# Replacements in a minibinder against thymidylate kinase

A glutamate on a loop of thymidylate kinase, from the Terrabacteria group, marks the polar edge of a site otherwise rich in helical leucines, isoleucines and alanines. The structures discussed here are computed, and every effect on binding is likewise a prediction rather than a measurement.

Target sequence: MSDGLFITLEGVEGAGKTTQAKQLAEWLSGLGLPVLATREPGAGLIGAQIRQVLLNPANTELAPMTEALLLAADRAQHVAETLRPALAAGKIIVCDRYADSFFAYQGYGRGLNMAELISLNEAAAGGLIPDITLLLELPPDEGLKRAAKRGASDRMEQEQLDFHRRLSDGYQKLAEAFPQRIRQINAAQEETLVQADMRKVLLPLLYERGLVRDVVR

Starting binder sequence: MKKDKDKREESDEEFIEALEKLIKIMKKNGISKETIKIVVQVLLKVRGDPDNPELRKAVEEILER

Backbone model:
Amino acid sequence: MSDGLFITLEGVEGAGKTTQAKQLAEWLSGLGLPVLATREPGAGLIGAQIRQVLLNPANTELAPMTEALLLAADRAQHVAETLRPALAAGKIIVCDRYADSFFAYQGYGRGLNMAELISLNEAAAGGLIPDITLLLELPPDEGLKRAAKRGASDRMEQEQLDFHRRLSDGYQKLAEAFPQRIRQINAAQEETLVQADMRKVLLPLLYERGLVRDVVR
Amino acid sequence: MKKDKDKREESDEEFIEALEKLIKIMKKNGISKETIKIVVQVLLKVRGDPDNPELRKAVEEILER
């Protein structure tokens, strides 16, 4: 069990995942660990092209199942090209979003059939599960405020808020289903306190895996 | 069983329709033919029946359009 460590970060928009992931990777590197920082969707050349399709607002005809298939393809390529080779090389992965995002956004958010999403993810990931997932929690309305400014009509604003509430509820259900793997972090704190809480949750695992040791007499 | 085969054919048809739409969107966004082929091959692998001759033939026809 000394073959790398797979850490994922999860959370709604505005939770600070990008900043926290970067700082976490820097901290782990400072401990002397071989760290790979990555993300989904969009890692690597093929993934970047998939991300381009997913994020282009002109693609109004992108059906929810088509979106899910693109995400599954990105994950399958990422697992094969990046994640499994890095773990086999003993690296510590810090990954911004992974399968829990798929279930939260495509399942709980978009309403796609969860059994189908589970099947797609099992095929795409080949059974690769994170060792630990750090879920950055924010109240839904605070996350929305941080992520974007809106001048939309009341109906559009309410629909966006409803989607964020479903995401929050979905992540909560995932954390309840996998409480030992998914660790909840209060992201409504100052950035440095959020990072401190993340490190506190990670340290026991790092010690258990022999990745951090005290040199004592 | 014939029922299981019929359900699989319906599911294959739905997959092919989603794949056609996906390829059209990728082409519209300027994604290269080489990348489209790789994405499609990954999706066939993810589906769990990559050697199904009828599915592969349908996919090859779509990619040649």
């Amino acid at each position: 069990m000394s073959d790398g460590l797979f850490i994922t970060l999860e959370g709604v928009e505005g939770a600070g995942k990008t900043t926290q992931a970067k700082q976490l990777a820097e901290w782990l590197s400072g401990l002397g660990l071989p760290v790979l920082a990555t993300r989904e969707p969009g890692a690597g050349l093929i993934g970047a092209q998939i991300r381009q399709v997913l994020l282009n607002p002109a693609n109004t005809e992108l059906a929810p199942m088509t979106e899910a298939l693109l995400l599954a393809a990105d994950r399958a390529q990422h697992v094969a090209e990046t994640l499994r080779p890095a773990l086999a090389a003993g690296k510590i992965i810090v990954c911004d979003r992974y399968a829990d995002s798929f279930f939260a956004y495509q399942g709980y958010g978009r309403g796609l059939n969860m059994a189908e999403l589970i099947s797609l993810n099992e095929a795409a990931a080949g059974g690769l599960i994170p060792d630990i997932t750090l879920l950055l929690e924010l109240p839904p309305d605070e996350g929305l405020k941080r992520a974007a400014k809106r001048g939309a009509s009341d109906r559009m604003e309410q629909e966006q808020l409803d989607f964020h509430r479903r995401l929050s509820d979905g992540y909560q259900k995932l954390a309840e289903a996998f409480p030992q793997r998914i660790r909840q972090i209060n992201a409504a704190q100052e950035e440095t306190l959020v990072q401190a809480d993340m490190r506190k949750v990670l340290l026991p695992l790092l010690y258990e895996r022999g990745l951090v040791r005290d040199v004592v007499r | 069983m014939k029922k299981d085969k019929d359900k699989r054919e319906e599911s294959d048809e739905e997959f092919i329709e989603a794949l056609e739409k996906l390829i059209k969107i990728m082409k519209k966004n300027g994604i290269s033919k080489e990348t489209i082929k790789i994405v499609v091959q990954v999706l066939l692998k993810v589906r769990g029946d990559p050697d199904n001759p009828e599915l592969r033939k349908a996919v090859e026809e779509i990619l040649e359009r």

The binder meets this site with two helices and their connecting loop. All replacements are in the binder, and each variant is compared with its parent, the best design up to that point.

## Glutamate 14 to arginine, valine 39 to isoleucine, valine 42 to methionine, valine 46 to isoleucine

This variant is a better predicted binder and becomes the parent. Arg14 forms a salt bridge with target Glu116, where the like-charged glutamate had no stable partner. Ile46 keeps target Ala123 and Ala124 and adds Ala72, Ala76 and Leu120. Met42 reaches target Gln77, whereas valine met Ala73, and Ile39 stays against target Ile50. Charge pairing and fuller packing may both contribute.

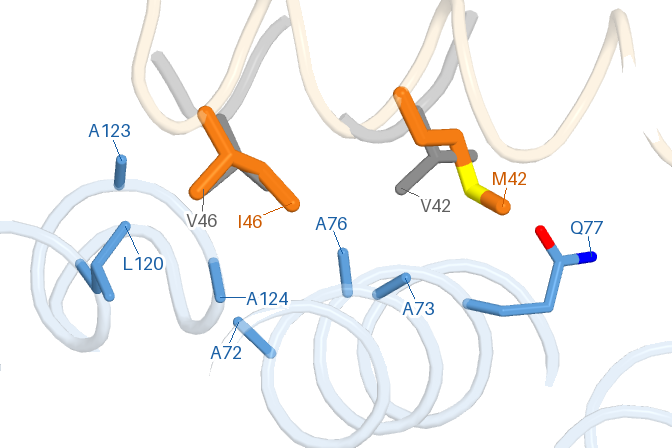
Valine 46 to isoleucine and valine 42 to methionine, with old side chains gray, new ones orange and target residues, including Gln77, Leu120 and Ala123, blue. Dashes in these pictures mark polar contacts in a single prediction; the text goes by what most predictions agree on, which may be fewer bonds.

## Serine 11 to threonine, alanine 18 to valine, isoleucine 31 to methionine, isoleucine 39 to methionine

Together these replacements are computed to be highly unfavorable. In the parent, Ile31 rests on target Gln49 and Val53, and Ile39 on target Ile50. The variant cannot be placed reliably, so contacts do not identify the cause.

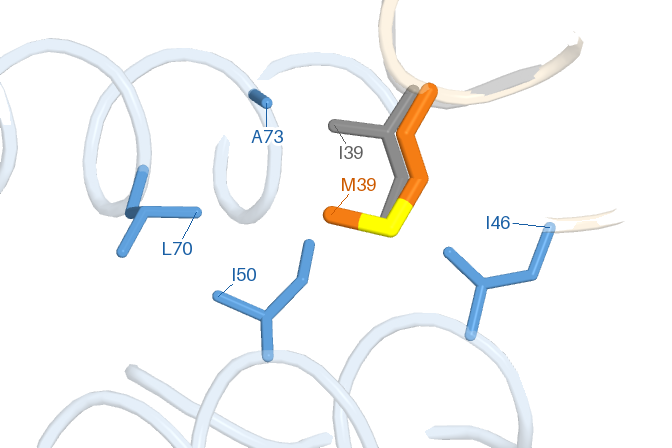
Isoleucine 39 to methionine, with target Ile46, Ile50, Leu70 and Ala73.

## Serine 11 to glutamate, isoleucine 25 to leucine, lysine 37 to glutamate, arginine 47 to lysine

Predicted binding is essentially unchanged, and the parent stays. Leu25 retains isoleucine's contacts with target Asn59, Glu61 and Leu62 and adds Val53, while Lys47 leans more fully on target Leu120. Positions 11 and 37 remain unengaged, and the extra contacts bring no net benefit.

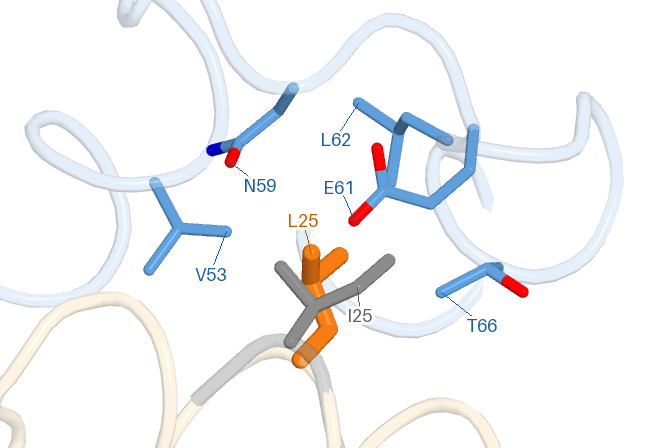
Isoleucine 25 to leucine, with target Val53, Asn59, Glu61 and Leu62.

## Alanine 18 to glycine

Glycine here gives a far poorer predicted binder, with no dependable bound arrangement. Ala18 only grazes target Thr66 and Leu69, which hardly explains so large an effect. Glycine's flexibility may destabilize the first helix in this parent.

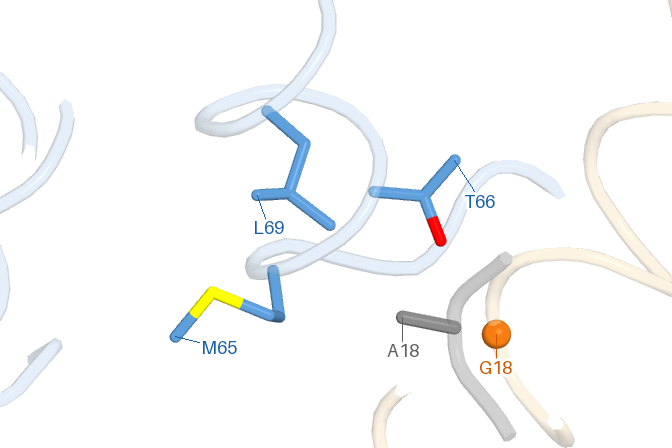
Alanine 18 to glycine, with target Met65, Thr66 and Leu69.

## Alanine 18 to leucine, leucine 22 to phenylalanine, isoleucine 25 to glutamine, isoleucine 46 to leucine

This set is expected to reduce affinity sharply, and the binder's placement becomes uncertain. Larger residues at 18 and 22 might crowd target Thr66, while glutamine puts a polar group where Ile25 met target Leu62. Reshaping Ile46 could also disturb its fit against the target's alanines.

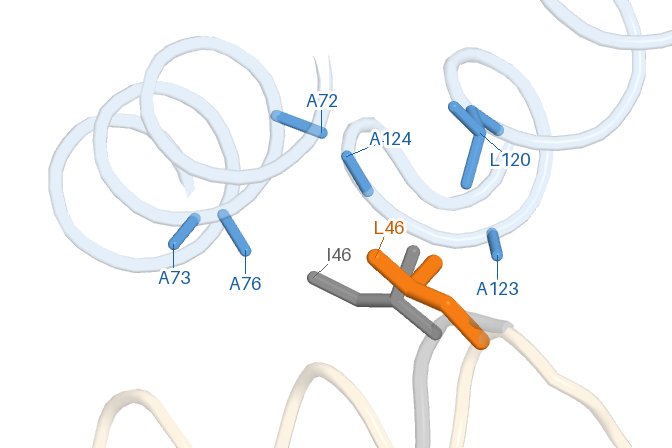
Isoleucine 46 to leucine, with target Ala72, Ala76, Leu120, Ala123 and Ala124.

## Leucine 22 to alanine

The modelled interaction gets much stronger, and Ala22 is carried forward. Leucine lay against target Thr66 and Leu70, whereas alanine keeps only Leu70. One turn away, binder Ala18 now nestles against target Met65 and Leu69 and makes a backbone hydrogen bond to Thr66. The leucine probably held the helices apart, so removing bulk improves a neighbor's fit.

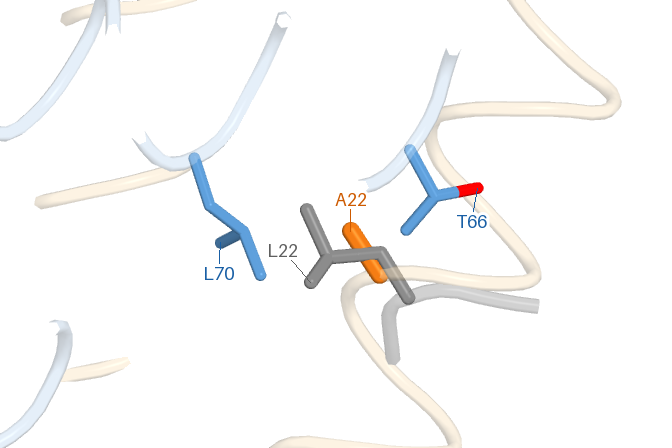
Leucine 22 to alanine, with target Thr66 and Leu70.

## Serine 32 to proline

This replacement is computed to be neutral and is not retained. Serine has no lasting target contact from the connecting loop, and proline merely brushes target Gln49.

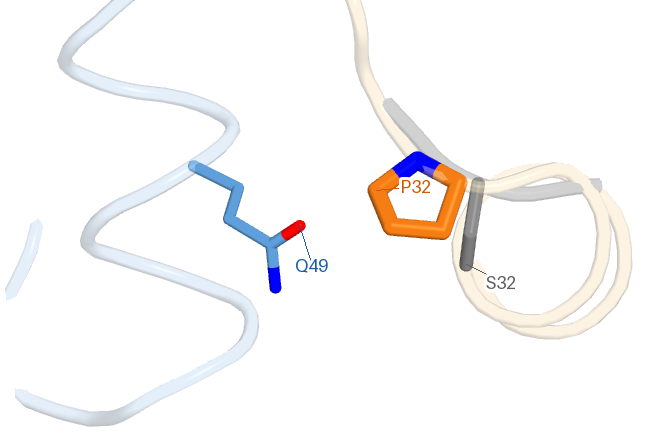
Serine 32 to proline, with target Gln49.

## Glutamate 20 to leucine, lysine 21 to asparagine, serine 32 to proline, arginine 65 to serine

The combination is expected to enhance affinity, and all four replacements enter the parent. Lys21 simply lay against target Thr66; Asn21 also hydrogen bonds to it and to the backbone of target Glu61 and Ala63. Binder Thr35 gains contacts with target Ile46 and Gln49, although binder Ile25 loses target Val53 and binder Ile46 loses target Ala72 and Leu120.

Leu20 and Ser65 have no steady partners, and Pro32 was neutral alone. Asparagine's short amide, well suited to pairing with exposed loop backbone, is thus the likeliest contributor, though no variant isolates it.

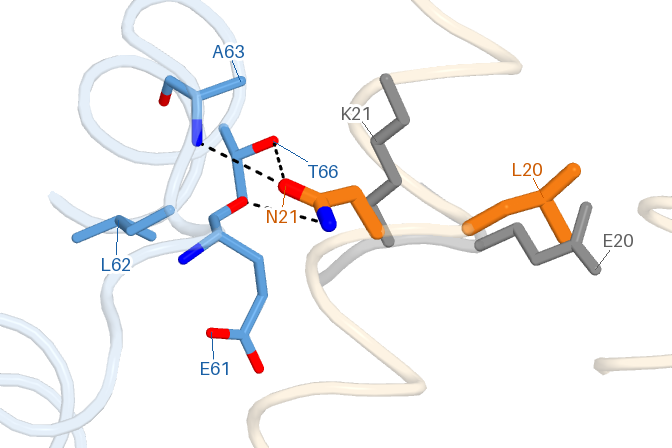
Lysine 21 to asparagine and glutamate 20 to leucine, with target Glu61, Leu62, Ala63 and Thr66.

## Alanine 18 to glycine in the current parent

This time predicted binding hardly changes, and the parent keeps alanine. Gly18 gives up packing with target Met65 and Leu69 but preserves the backbone hydrogen bond to Thr66. With Ala22 and Asn21 present, the helix may be anchored well enough to tolerate a previously costly replacement.

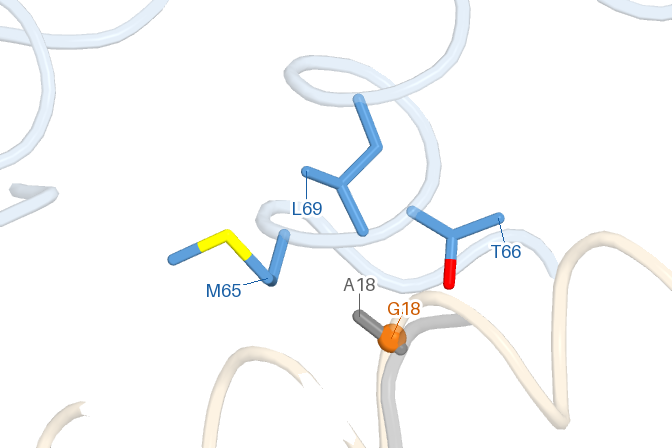
Alanine 18 to glycine, beside target Met65, Thr66 and Leu69.

## Serine 11 to alanine, asparagine 21 to tryptophan, alanine 22 to glycine, leucine 43 to phenylalanine

The modelled interaction gets much weaker. Trp21 keeps the hydrogen bond to target Glu61 but loses those to Ala63 and Thr66. Gly22 releases target Leu70, and Ala11 loses a marginal contact with target Glu116. Phe43 adds target Ala72 and Leu120, but the losses along the first helix plausibly outweigh this.

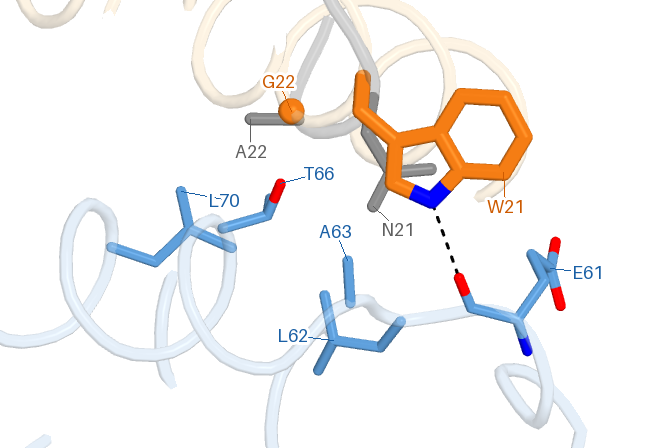
Asparagine 21 to tryptophan and alanine 22 to glycine, with target Glu61, Ala63, Thr66 and Leu70.

## Glutamate 13 to glutamine

Expected affinity stays about level, so the parent stands. Neither side chain engages the target consistently, suggesting that this charge matters little.

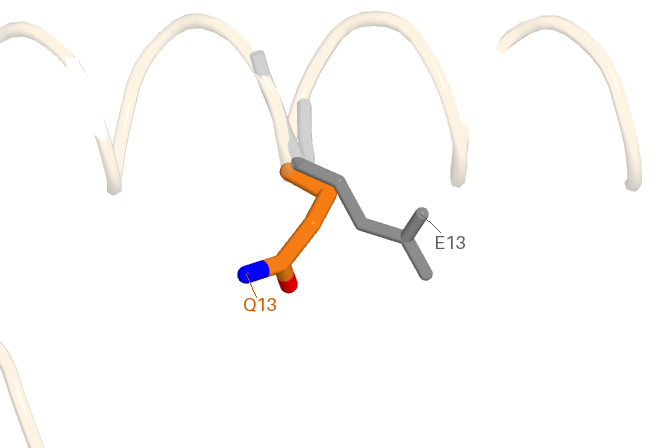
Glutamate 13 to glutamine, with no target residue near enough to draw.

## Phenylalanine 15 to valine

Valine is computed to be unfavorable. The phenylalanine ring covers target Leu69, which the shorter side chain scarcely reaches. Binder Ala18 gains packing with target Thr66, but binder Thr35 loses target Ile46 and Gln49, suggesting that the ring helps seat both helices.

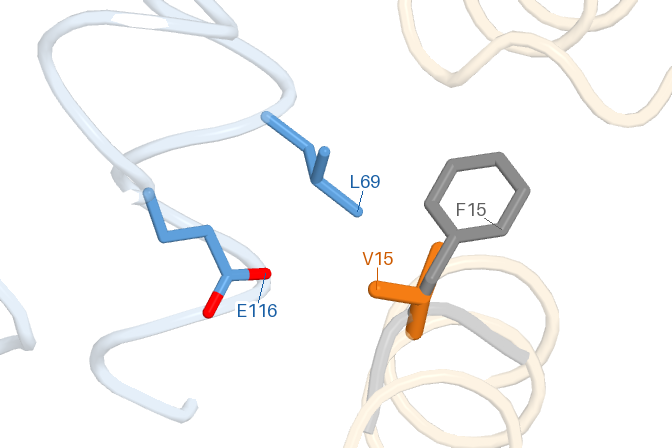
Phenylalanine 15 to valine, with target Leu69 and Glu116.

## Phenylalanine 15 to aspartate, alanine 22 to histidine, asparagine 29 to glutamate, isoleucine 31 to phenylalanine

The result is a far poorer predicted binder whose position is unresolved, leaving any explanation tentative. Aspartate puts charge where Phe15 met target Leu69, histidine restores bulk at 22, and phenylalanine enlarges a loop contact. Glutamate may also disrupt Asn29's hydrogen bonds with target Asn56 and Asn59.

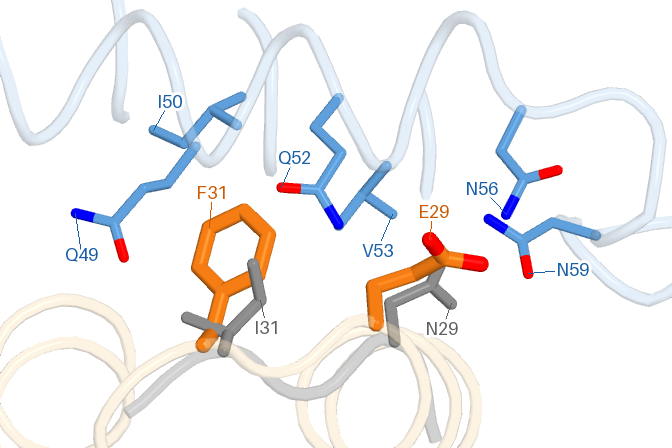
Asparagine 29 to glutamate and isoleucine 31 to phenylalanine, overlaid on the parent's pose, with target Gln49, Val53, Asn56 and Asn59.

## Alanine 18 to tryptophan, lysine 28 to arginine, leucine 43 to phenylalanine, isoleucine 46 to methionine

These replacements are expected to reduce affinity greatly. All four positions keep their partners, including the salt bridge from 28 to target Glu61, but binder Ala22 loses target Leu70. Added bulk may lift the first helix, although the contacts explain little of so large a decline.

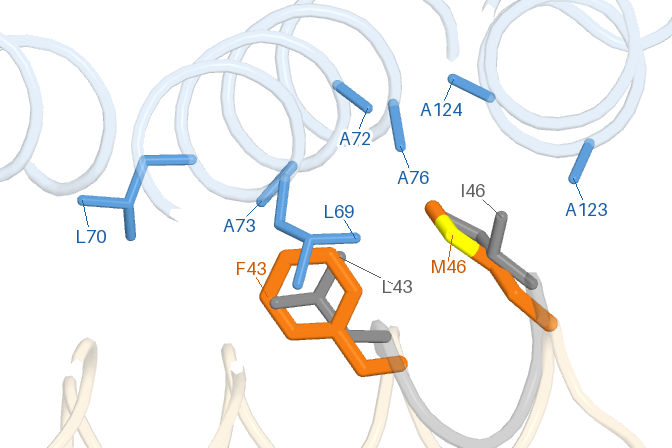
Isoleucine 46 to methionine and leucine 43 to phenylalanine, with target Leu69, Ala73, Ala123 and Ala124.

## Phenylalanine 15 to valine, alanine 18 to glycine, methionine 26 to arginine, arginine 47 to lysine

This variant is computed to be strongly unfavorable and yields no trustworthy complex. Val15 and Gly18 each reduced packing with target Leu69 when tried alone, and arginine introduces charge where Met26 met target Leu70. These effects may compound, whereas Arg47 has no stable contact to lose.

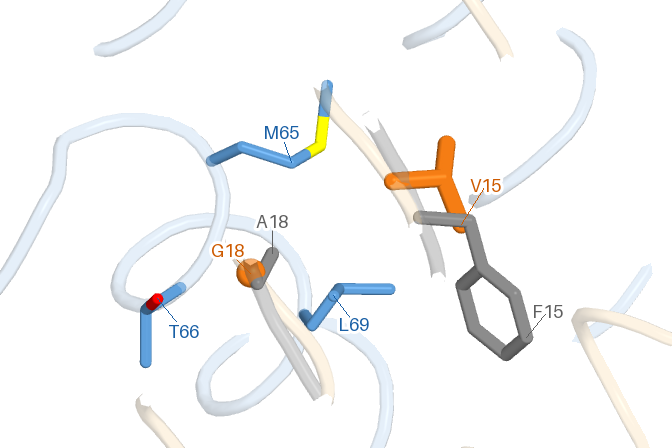
Alanine 18 to glycine and phenylalanine 15 to valine, with target Met65, Thr66 and Leu69.

## The resulting design and the target's preferences

The best design carries Arg14, Leu20, Asn21, Ala22, Pro32, Ile39, Met42, Ile46 and Ser65, and is a far better predicted binder than the starting one.

Final binder sequence: MKKDKDKREESDERFIEALLNAIKIMKKNGIPKETIKIIVQMLLKIRGDPDNPELRKAVEEILES

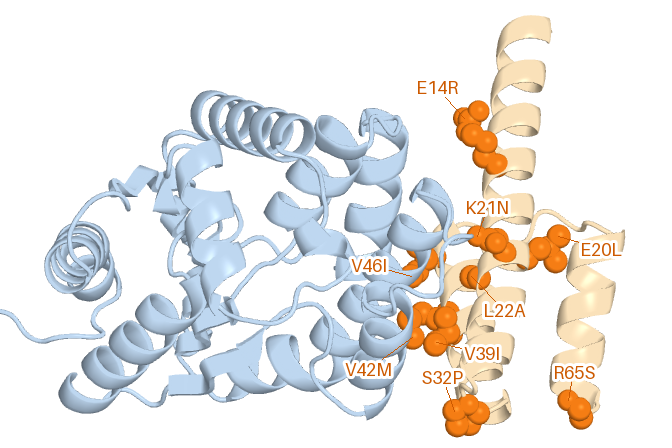
The whole final complex, with the target pale blue, the binder pale orange and side chains that differ from the start as orange spheres.

The predictions favor a first helix lying close against target Thr66, Leu69 and Leu70, with alanines at binder positions 18 and 22 flanked by the larger hydrophobic Phe15 and Met26. Along the binder's loop and second helix, nonpolar residues at 31, 38, 39, 42, 43 and 46 cover the target's aliphatic surface. Around this core, the favored design offers hydrogen bonds from Asn21, Asn29 and Thr35, and positive charges at 14 and 28 for target Glu116 and Glu61.

Single replacements give the clearest guidance: avoid leucine's bulk at 22 and shortening to valine at 15, and treat glycine at 18 as dependent on its surroundings. Combined variants argue more tentatively against large residues at 18 and 21, phenylalanine at 43, and charges facing target Leu69 and Leu70.